# Substitutions in a minibinder against an RNA methyltransferase

The target is an RNA methyltransferase from the Terrabacteria group.

Target sequence: MSYDEQLAARVRELVSGEPDLSEQRMFGGLAFLVAGNMAVAAIGQGGLMVRVDPEQLDAILAAGARAMEMRGREMRGWVVLDGNALRGQHELASWVELGIARARSLPGKP

Starting binder sequence: DRERIRKIVEENGEAIYEKFVEKLRERGYAEGMDEEELEGWFIIFVPNLFEPQSFSLIMEILEELANE

Backbone model:
């Protein structure tokens, strides 16, 4: 199922002032990138995928995010938030800011 | 059968991921992507296998793996 358009619009509003913001749409998801680094993505079923520092993953999971795993791979750089965690704009903003901060900690891409 | 395709993807995740990355590179979508970003797009791709773009890609991947 493709990404939630209302969620995407809410994220877009939150990141509207970010320098070097871009969007990329593939596979039914809408990714938001800063300086070429993926920060967050709106995904199906009202979910938000958030890029995180792998060293902070345990604390982020304790705050209510879901881990991402695939067989034979540990995907410690990503978490998912469900619609309940994203109902308030302040809650959404907190998760979006986390992904933005992670993406900005990486070298920019042309 | 959607459930069957999902089970094949779940059971063959590494091989499917490797082909997915190969296909993104062939199509020019992987330029500049690090491993985390390639994994991020795969995380987006798998739940959306039956969206038209994703379905076309997964069927191509499965056909190629069946012919190896």
């Amino acid at each position: 199922m493709s990404y939630d358009e209302q969620l995407a619009a809410r994220v877009r509003e939150l990141v509207s002032g970010e320098p070097d913001l871009s969007e990329q749409r593939m596979f039914g998801g809408l990714a938001f990138l800063v300086a070429g680094n993926m920060a967050v993505a709106a995904i199906g079923q009202g979910g938000l995928m958030v890029r995180v520092d792998p060293e902070q993953l345990d604390a982020i999971l304790a705050a209510g995010a879901r881990a991402m795993e695939m067989r034979g791979r540990e995907m410690r750089g990503w978490v998912v938030l469900d619609g309940n965690a994203l109902r308030g704009q302040h809650e959404l903003a907190s998760w979006v800011e986390l992904g933005i901060a992670r993406a900005r900690s990486l070298p920019g891409k042309p | 059968d959607r459930e069957r395709i999902r089970k094949i993807v779940e059971e063959n995740g590494e091989a499917i991921y490797e082909k997915f990355v190969e296909k993104l590179r062939e199509r020019g979508y992987a330029e500049g992507m690090d491993e985390e970003e390639l994994e991020g797009w795969f995380i987006i791709f798998v739940p959306n296998l039956f969206e038209p773009q994703s379905f076309s890609l997964i069927m191509e991947i499965l056909e190629e793996l069946a012919n190896e």

All structures and binding effects described here come from computation rather than measurement.

## The flanking helices and their surroundings

Round 1 gives the binder leucine in place of Glu39 (helix 2), tryptophan in place of Gln53 and serine in place of Leu57 (both helix 3). Glu39 rests on target Met75, the others on target Phe27. With these substitutions, the predicted association deteriorates sharply. Leu39 reaches target Arg73, but Trp53 and Ser57 make no lasting contact, so poorer coverage of Phe27 is a plausible cause.

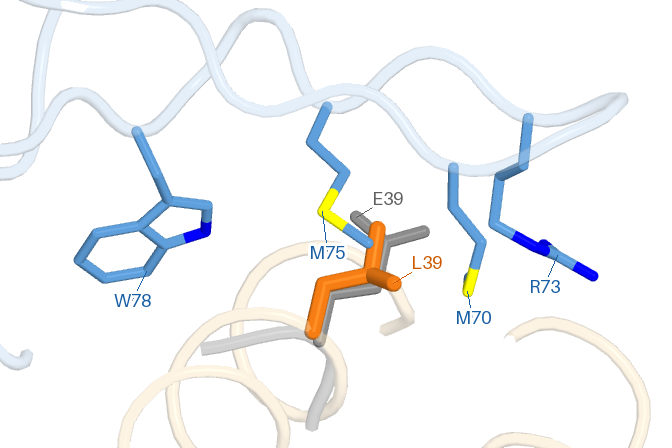
Leucine (orange) in place of Glu39 (gray), with target Arg73 and Met75 (blue). Only one of the repeated predictions is pictured each time, with dashes for its possible hydrogen bonds; the text counts only contacts that most of the models share.

Round 2 introduces alanine in place of Gly13 (helix 1), glutamate in place of Gln53 and phenylalanine in place of Leu57. Gly13 grazes target Arg71, while the others contact target Phe27. This binder is a stronger predicted hit than the start and becomes the baseline. Glu53 keeps glutamine's hydrogen bond to the Phe27 backbone, and Phe57 may suit that aromatic ring better than leucine does.

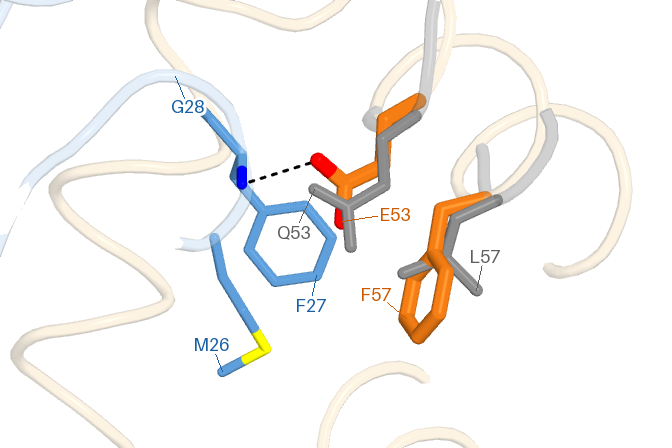
Glutamate in place of Gln53 and phenylalanine in place of Leu57, beside target Phe27.

Round 3 concerns phenylalanine in place of Glu14, which forms a salt bridge from helix 1 to target Arg73, and isoleucine in place of Pro47, a helix 2 residue skimming target Met1. The pair is predicted to help binding and is carried forward. Phe14 lies against target Gly72 and Arg73, and Ile47 against target Ile43 and Met68. Added nonpolar contact and removal of a helical proline could both contribute.

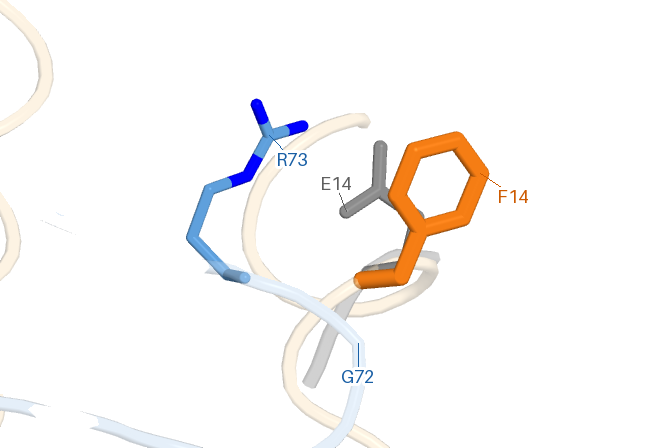
Phenylalanine in place of Glu14, beside target Gly72 and Arg73.

## The central helix and adjoining loops

Round 4 puts tryptophan in place of Glu10, which brushes target Arg71 from helix 1, and tyrosine in place of Ile44, which meets target Phe27 and Met49 from helix 2. With this pair, the modelled association deteriorates greatly. Trp10 reaches target Met68 and Met70, and Tyr44 hydrogen-bonds to the target backbone at Met26, Gly29 and Leu30. However, binder Gly32 and Asp34 lose their bonds to target Lys109 and Arg51, suggesting that the added bulk shifts the binder.

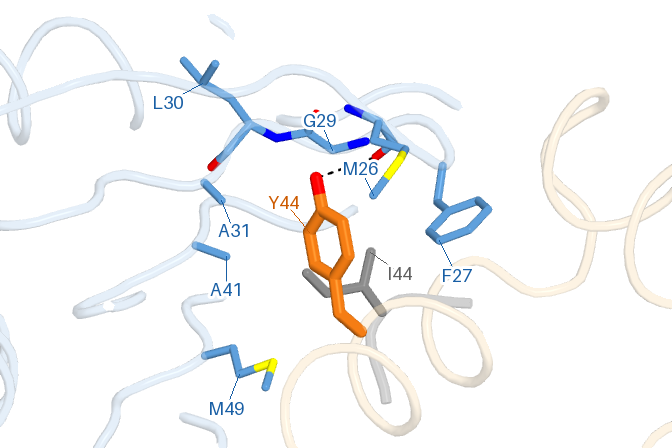
Tyrosine in place of Ile44, among target Met26, Phe27, Gly29 and Met49.

Round 5 installs arginine in place of both Glu36 and Gly40 (helix 2), and phenylalanine in place of Ser54 (helix 3). Glu36 pairs with target Arg51 and Arg102, Gly40 lies near target Met49 and Trp78, and Ser54 grazes target Phe27. The resulting binder is a far weaker predicted hit than the baseline. No reliable bound arrangement emerges, so repulsion from the target's arginines is only a conjecture.

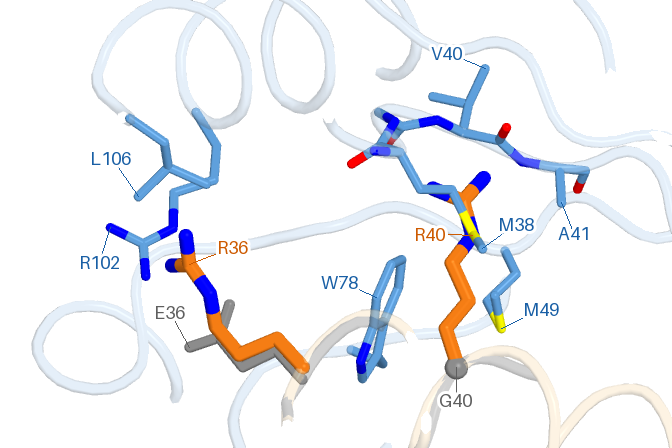
Arginine in place of Glu36 and Gly40, overlaid on the baseline pose near target Met49, Trp78 and Arg102.

Round 6 examines alanine in place of Glu37 and phenylalanine in place of both Trp41 and Asn48, all in helix 2. Glu37 bridges target Arg51 and Lys109, Trp41 covers target Gln24, Met26, Ala31 and Met38, and Asn48 hydrogen-bonds to the target backbone. The set is expected to hurt binding severely. Ala37 scarcely reaches the target, Phe41 contacts target Met26 and Phe27, and Phe48 lies against target Met1, Gly28 and Ile43. The new packing apparently cannot replace the lost polar bonds.

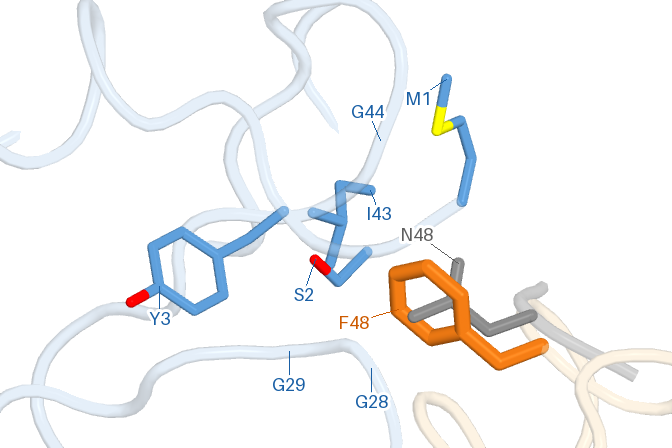
Phenylalanine in place of Asn48, near target Met1, Gly28 and Ile43.

Round 7 uses threonine in place of Ile44, which touches target Phe27 and Met49, and aspartate in place of Glu51, a loop residue against target Met1 and Ser2. With these substitutions, the predicted association seems to hold, and the baseline is unchanged. Thr44 contacts target Ile43 and Asp51 hydrogen-bonds to Ser2, perhaps offsetting what the shorter side chains give up.

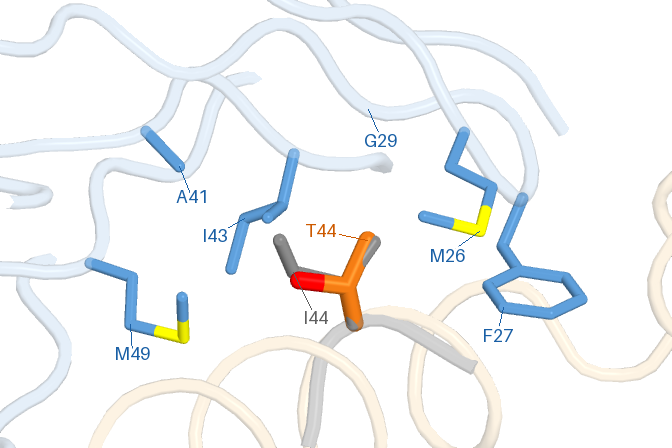
Threonine in place of Ile44, near target Phe27, Ile43 and Met49.

Round 8 places tyrosine in place of both Glu18 and Glu36, and leucine in place of Trp41. Glu18 skims target Arg73 from helix 1, Glu36 engages target Arg51 and Arg102, and Trp41 covers the patch around target Met38. This binder is a weaker computed hit than the baseline. Tyr18 adds little, Tyr36 trades salt bridges for contact with target Pro54 and Gly77, and Leu41 reaches only target Met26 and Phe27. Lost charge pairing or reduced coverage could be responsible.

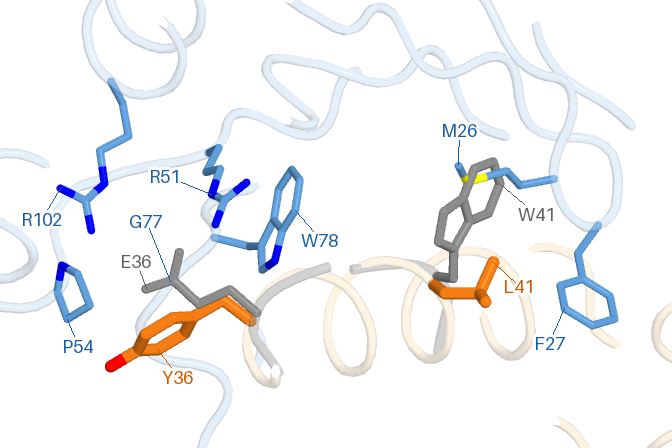
Leucine in place of Trp41 and tyrosine in place of Glu36, with target Met26, Arg51 and Arg102.

Round 9 turns to alanine in place of Glu10, leucine in place of Tyr29 and threonine in place of Glu51. Glu10 grazes target Arg71, while in the loops Tyr29 touches target Met26 and Glu51 touches target Met1 and Ser2. The combination is predicted to help binding and becomes the baseline. Leu29 and Thr51 keep those partners, the Ala10 backbone hydrogen-bonds to Arg71, and binder Tyr17 regains target Met70. Helix 1 may sit more snugly, although no substitution is isolated.

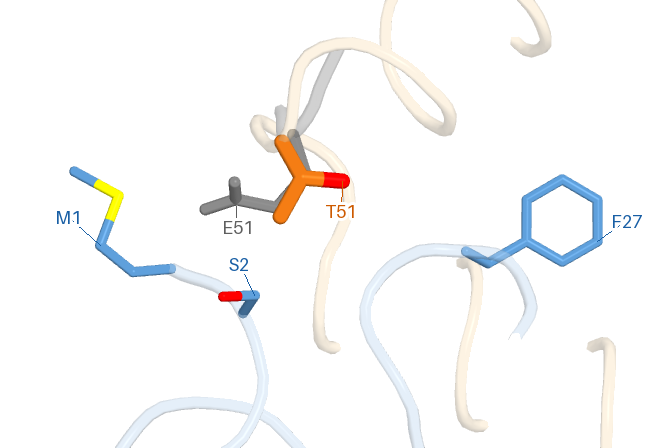
Threonine in place of Glu51, beside target Met1 and Ser2.

Round 10 brings tyrosine in place of Trp41, threonine in place of Ile44 and leucine in place of Ser54. Trp41 covers the target's Met38 patch, Ile44 meets target Phe27, Ile43 and Met49, and Ser54 brushes Phe27. With this set, the computed association deteriorates markedly. Tyr41 hydrogen-bonds to target Gln24 and Arg25 but misses target Ala31, Thr44 loses Met49, and Leu54 leans on Phe27. Since Thr44 is tolerated in round 7, the other substitutions are likelier causes.

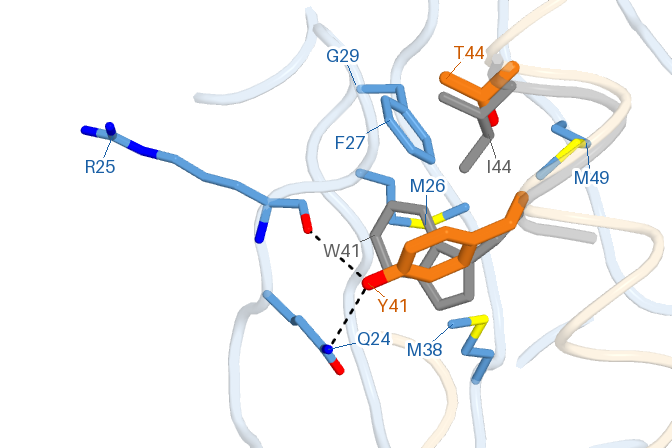
Tyrosine in place of Trp41 and threonine in place of Ile44, with target Gln24, Arg25 and Met49.

Round 11 tests lysine in place of Glu37, isoleucine in place of Glu39 and leucine in place of Glu53. On the target, these glutamates engage Arg51 and Lys109, Met75, and Phe27, respectively. The binder is a much weaker predicted hit than the baseline. Lys37 touches only target Leu33, Ile39 hardly meets Met75, and Leu53 stays on Phe27 without a hydrogen bond. Reversing the charge beside basic target residues is probably costly.

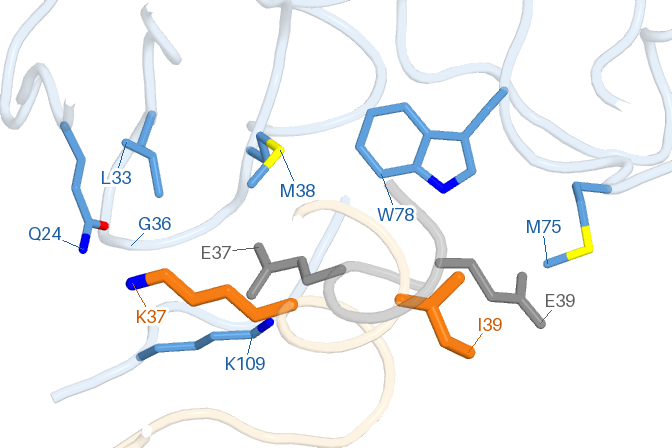
Lysine in place of Glu37 and isoleucine in place of Glu39, near target Leu33, Met75 and Lys109.

## The target loops bearing Phe27 and Arg71

Round 12 considers glutamate in place of Ala10, aspartate in place of Thr51 and threonine in place of Ser54. Ala10 bonds to target Arg71, Thr51 rests on target Met1 and Ser2, and Ser54 skims target Phe27. The set is predicted to hurt binding. Glu10 and Asp51 make only glancing contact, and Thr54 hydrogen-bonds to the Phe27 backbone while binder Glu53 lets go. Partly undoing round 9 may contribute.

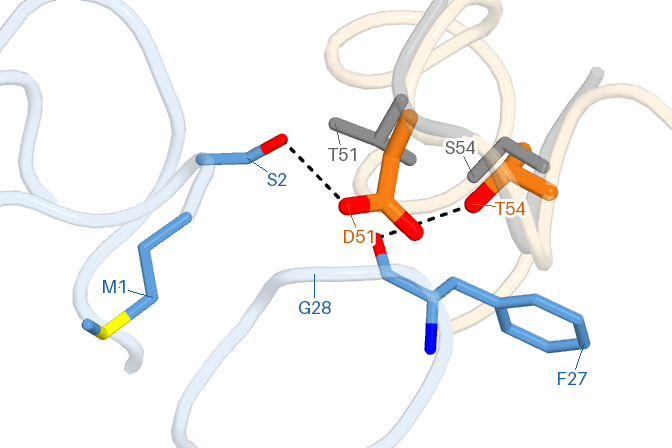
Aspartate in place of Thr51 and threonine in place of Ser54, near target Ser2 and Phe27.

Round 13 sets tryptophan in place of Glu11 (helix 1) and tyrosine in place of Ser54, which lightly touch target Arg71 and Phe27, respectively. With these substitutions, the modelled association deteriorates steeply. Trp11 lies on Arg71 and Tyr54 on target Met26 and Phe27, yet binder Glu53 loses its hydrogen bond and binder Tyr17 leaves target Met70. The large rings may disturb their neighbours.

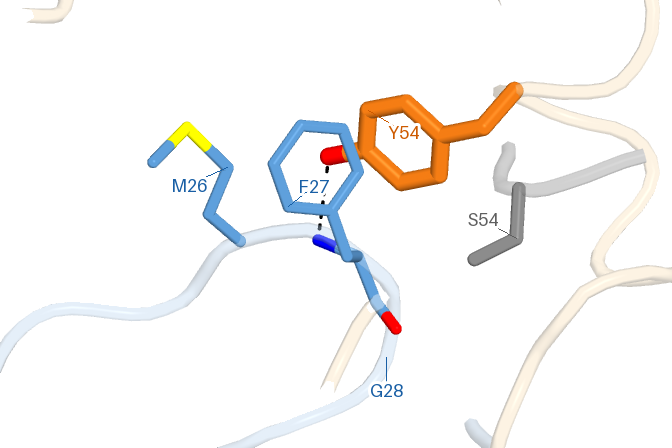
Tyrosine in place of Ser54, beside target Met26 and Phe27.

## The basic patch around target Arg51

Round 14 has glutamine in place of Gly32, phenylalanine in place of Glu37 and tyrosine in place of Ile47. The loop backbone at Gly32 bonds to target Lys109, Glu37 pairs with target Arg51 and Lys109, and Ile47 contacts target Ile43 and Met68. This binder is a far weaker computed hit than the baseline. Tyr47 adds target Val80 and Arg66, but Gln32 loses the backbone bond and Phe37 merely rests on target Leu33 and Met38. The missing salt bridges probably outweigh the gains.

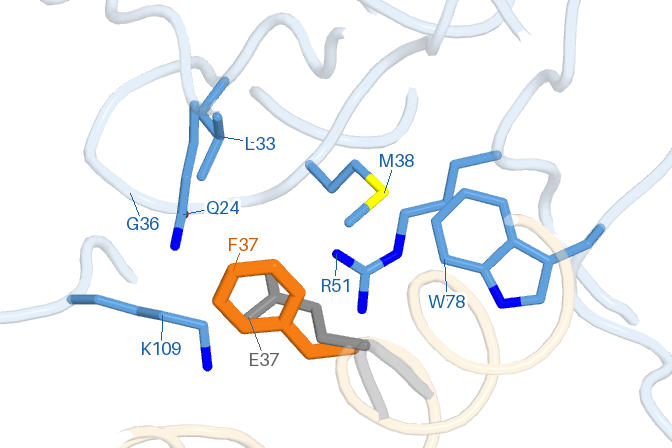
Phenylalanine in place of Glu37, among target Leu33, Met38, Arg51 and Lys109.

Round 15 takes up lysine in place of Ala13, tryptophan in place of Glu36 and alanine in place of Gly40. Ala13 touches target Met70, Glu36 bridges target Arg51 and Arg102, and Gly40 grazes target Met49 and Trp78. The set is expected to hurt binding. Lys13 finds no stable partner, Trp36 exchanges salt bridges for target Met75 through Gly77, and Ala40 meets target Met38 and Trp78. Binder Ile43 loses Met49 and Trp78, possibly through crowding.

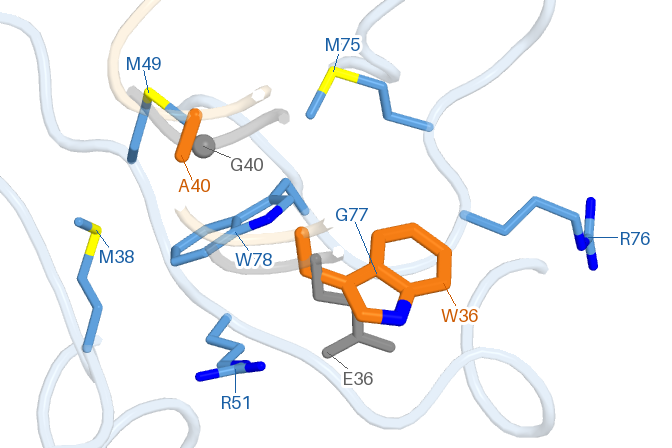
Tryptophan in place of Glu36 and alanine in place of Gly40, near target Met38, Met75 and Trp78.

Round 16 puts threonine in place of Gly32 and glutamine in place of Asp34, loop residues bonded to target Lys109 and Arg51, respectively. With this pair, the predicted association seems to hold, and the baseline stays. Thr32 preserves the backbone bond, whereas Gln34 loses the salt bridge, which therefore appears dispensable.

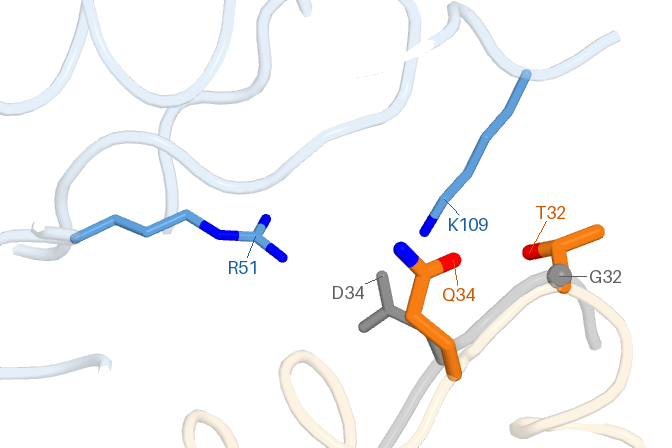
Threonine in place of Gly32 and glutamine in place of Asp34, with target Arg51 and Lys109.

Round 17 introduces glutamate in place of Leu29, threonine in place of Glu37 and leucine in place of Phe57. Leu29 and Phe57 contact target Met26 and Phe27, respectively, while Glu37 engages target Met38, Arg51 and Lys109. This binder is a weaker predicted hit than the baseline. Glu29 and Leu57 keep the same partners, and Thr37 hydrogen-bonds to Arg51 and the Met38 backbone. Those bonds may partly replace the salt bridges, as the decline is milder than in other rounds altering Glu37.

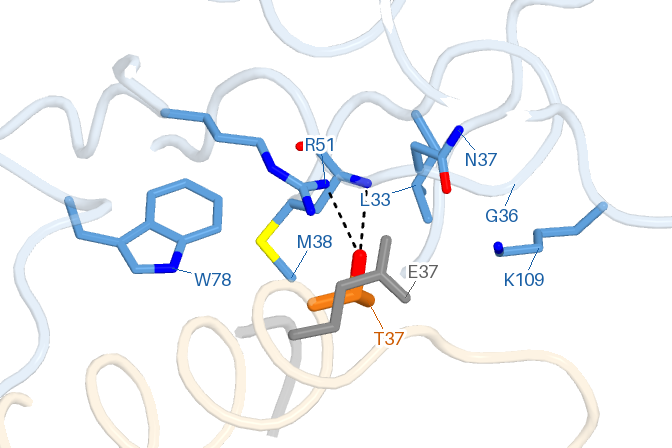
Threonine in place of Glu37, near target Met38, Arg51 and Lys109.

## The whole interface

The best design is that of round 9, which includes the substitutions of rounds 2 and 3 and is predicted to bind far better than the start.

Final binder sequence: DRERIRKIVAENAFAIYEKFVEKLRERGLAEGMDEEELEGWFIIFVINLFTPESFSFIMEILEELANE

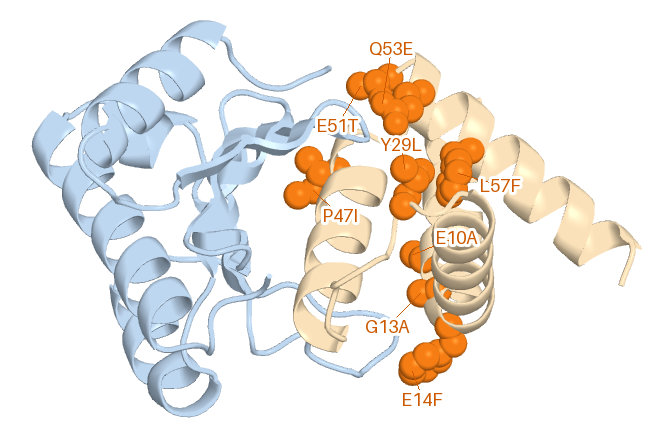
The final complex, with the target pale blue, the binder pale orange and side chains differing from the start as orange spheres.

Because substitutions always come in groups, individual preferences are inferred. The predictions favor a central helix with glutamates at binder positions 36 and 37, facing target Arg51, Arg102 and Lys109, and tryptophan at 41, spanning target Gln24, Met26, Ala31 and Met38. Isoleucines at binder positions 43, 44 and 47 cover the nonpolar surface around target Met49 and Met68, and binder Asn48 bonds to the target backbone.

On the flanks, they favor enclosing target Phe27 with nonpolar side chains such as binder Phe20, Leu24, Phe45 and Phe57, with a hydrogen-bonding residue at 53. Alanines at 10 and 13 and phenylalanine at 14 suit the target loop from Met70 to Arg73, while binder Leu29 and Thr51 cover the edges.

The predictions disfavor removing or reversing the charges at 36 and 37, shrinking Trp41, and enlarging binder positions 40, 44 or 54, even where the larger side chain makes new contacts.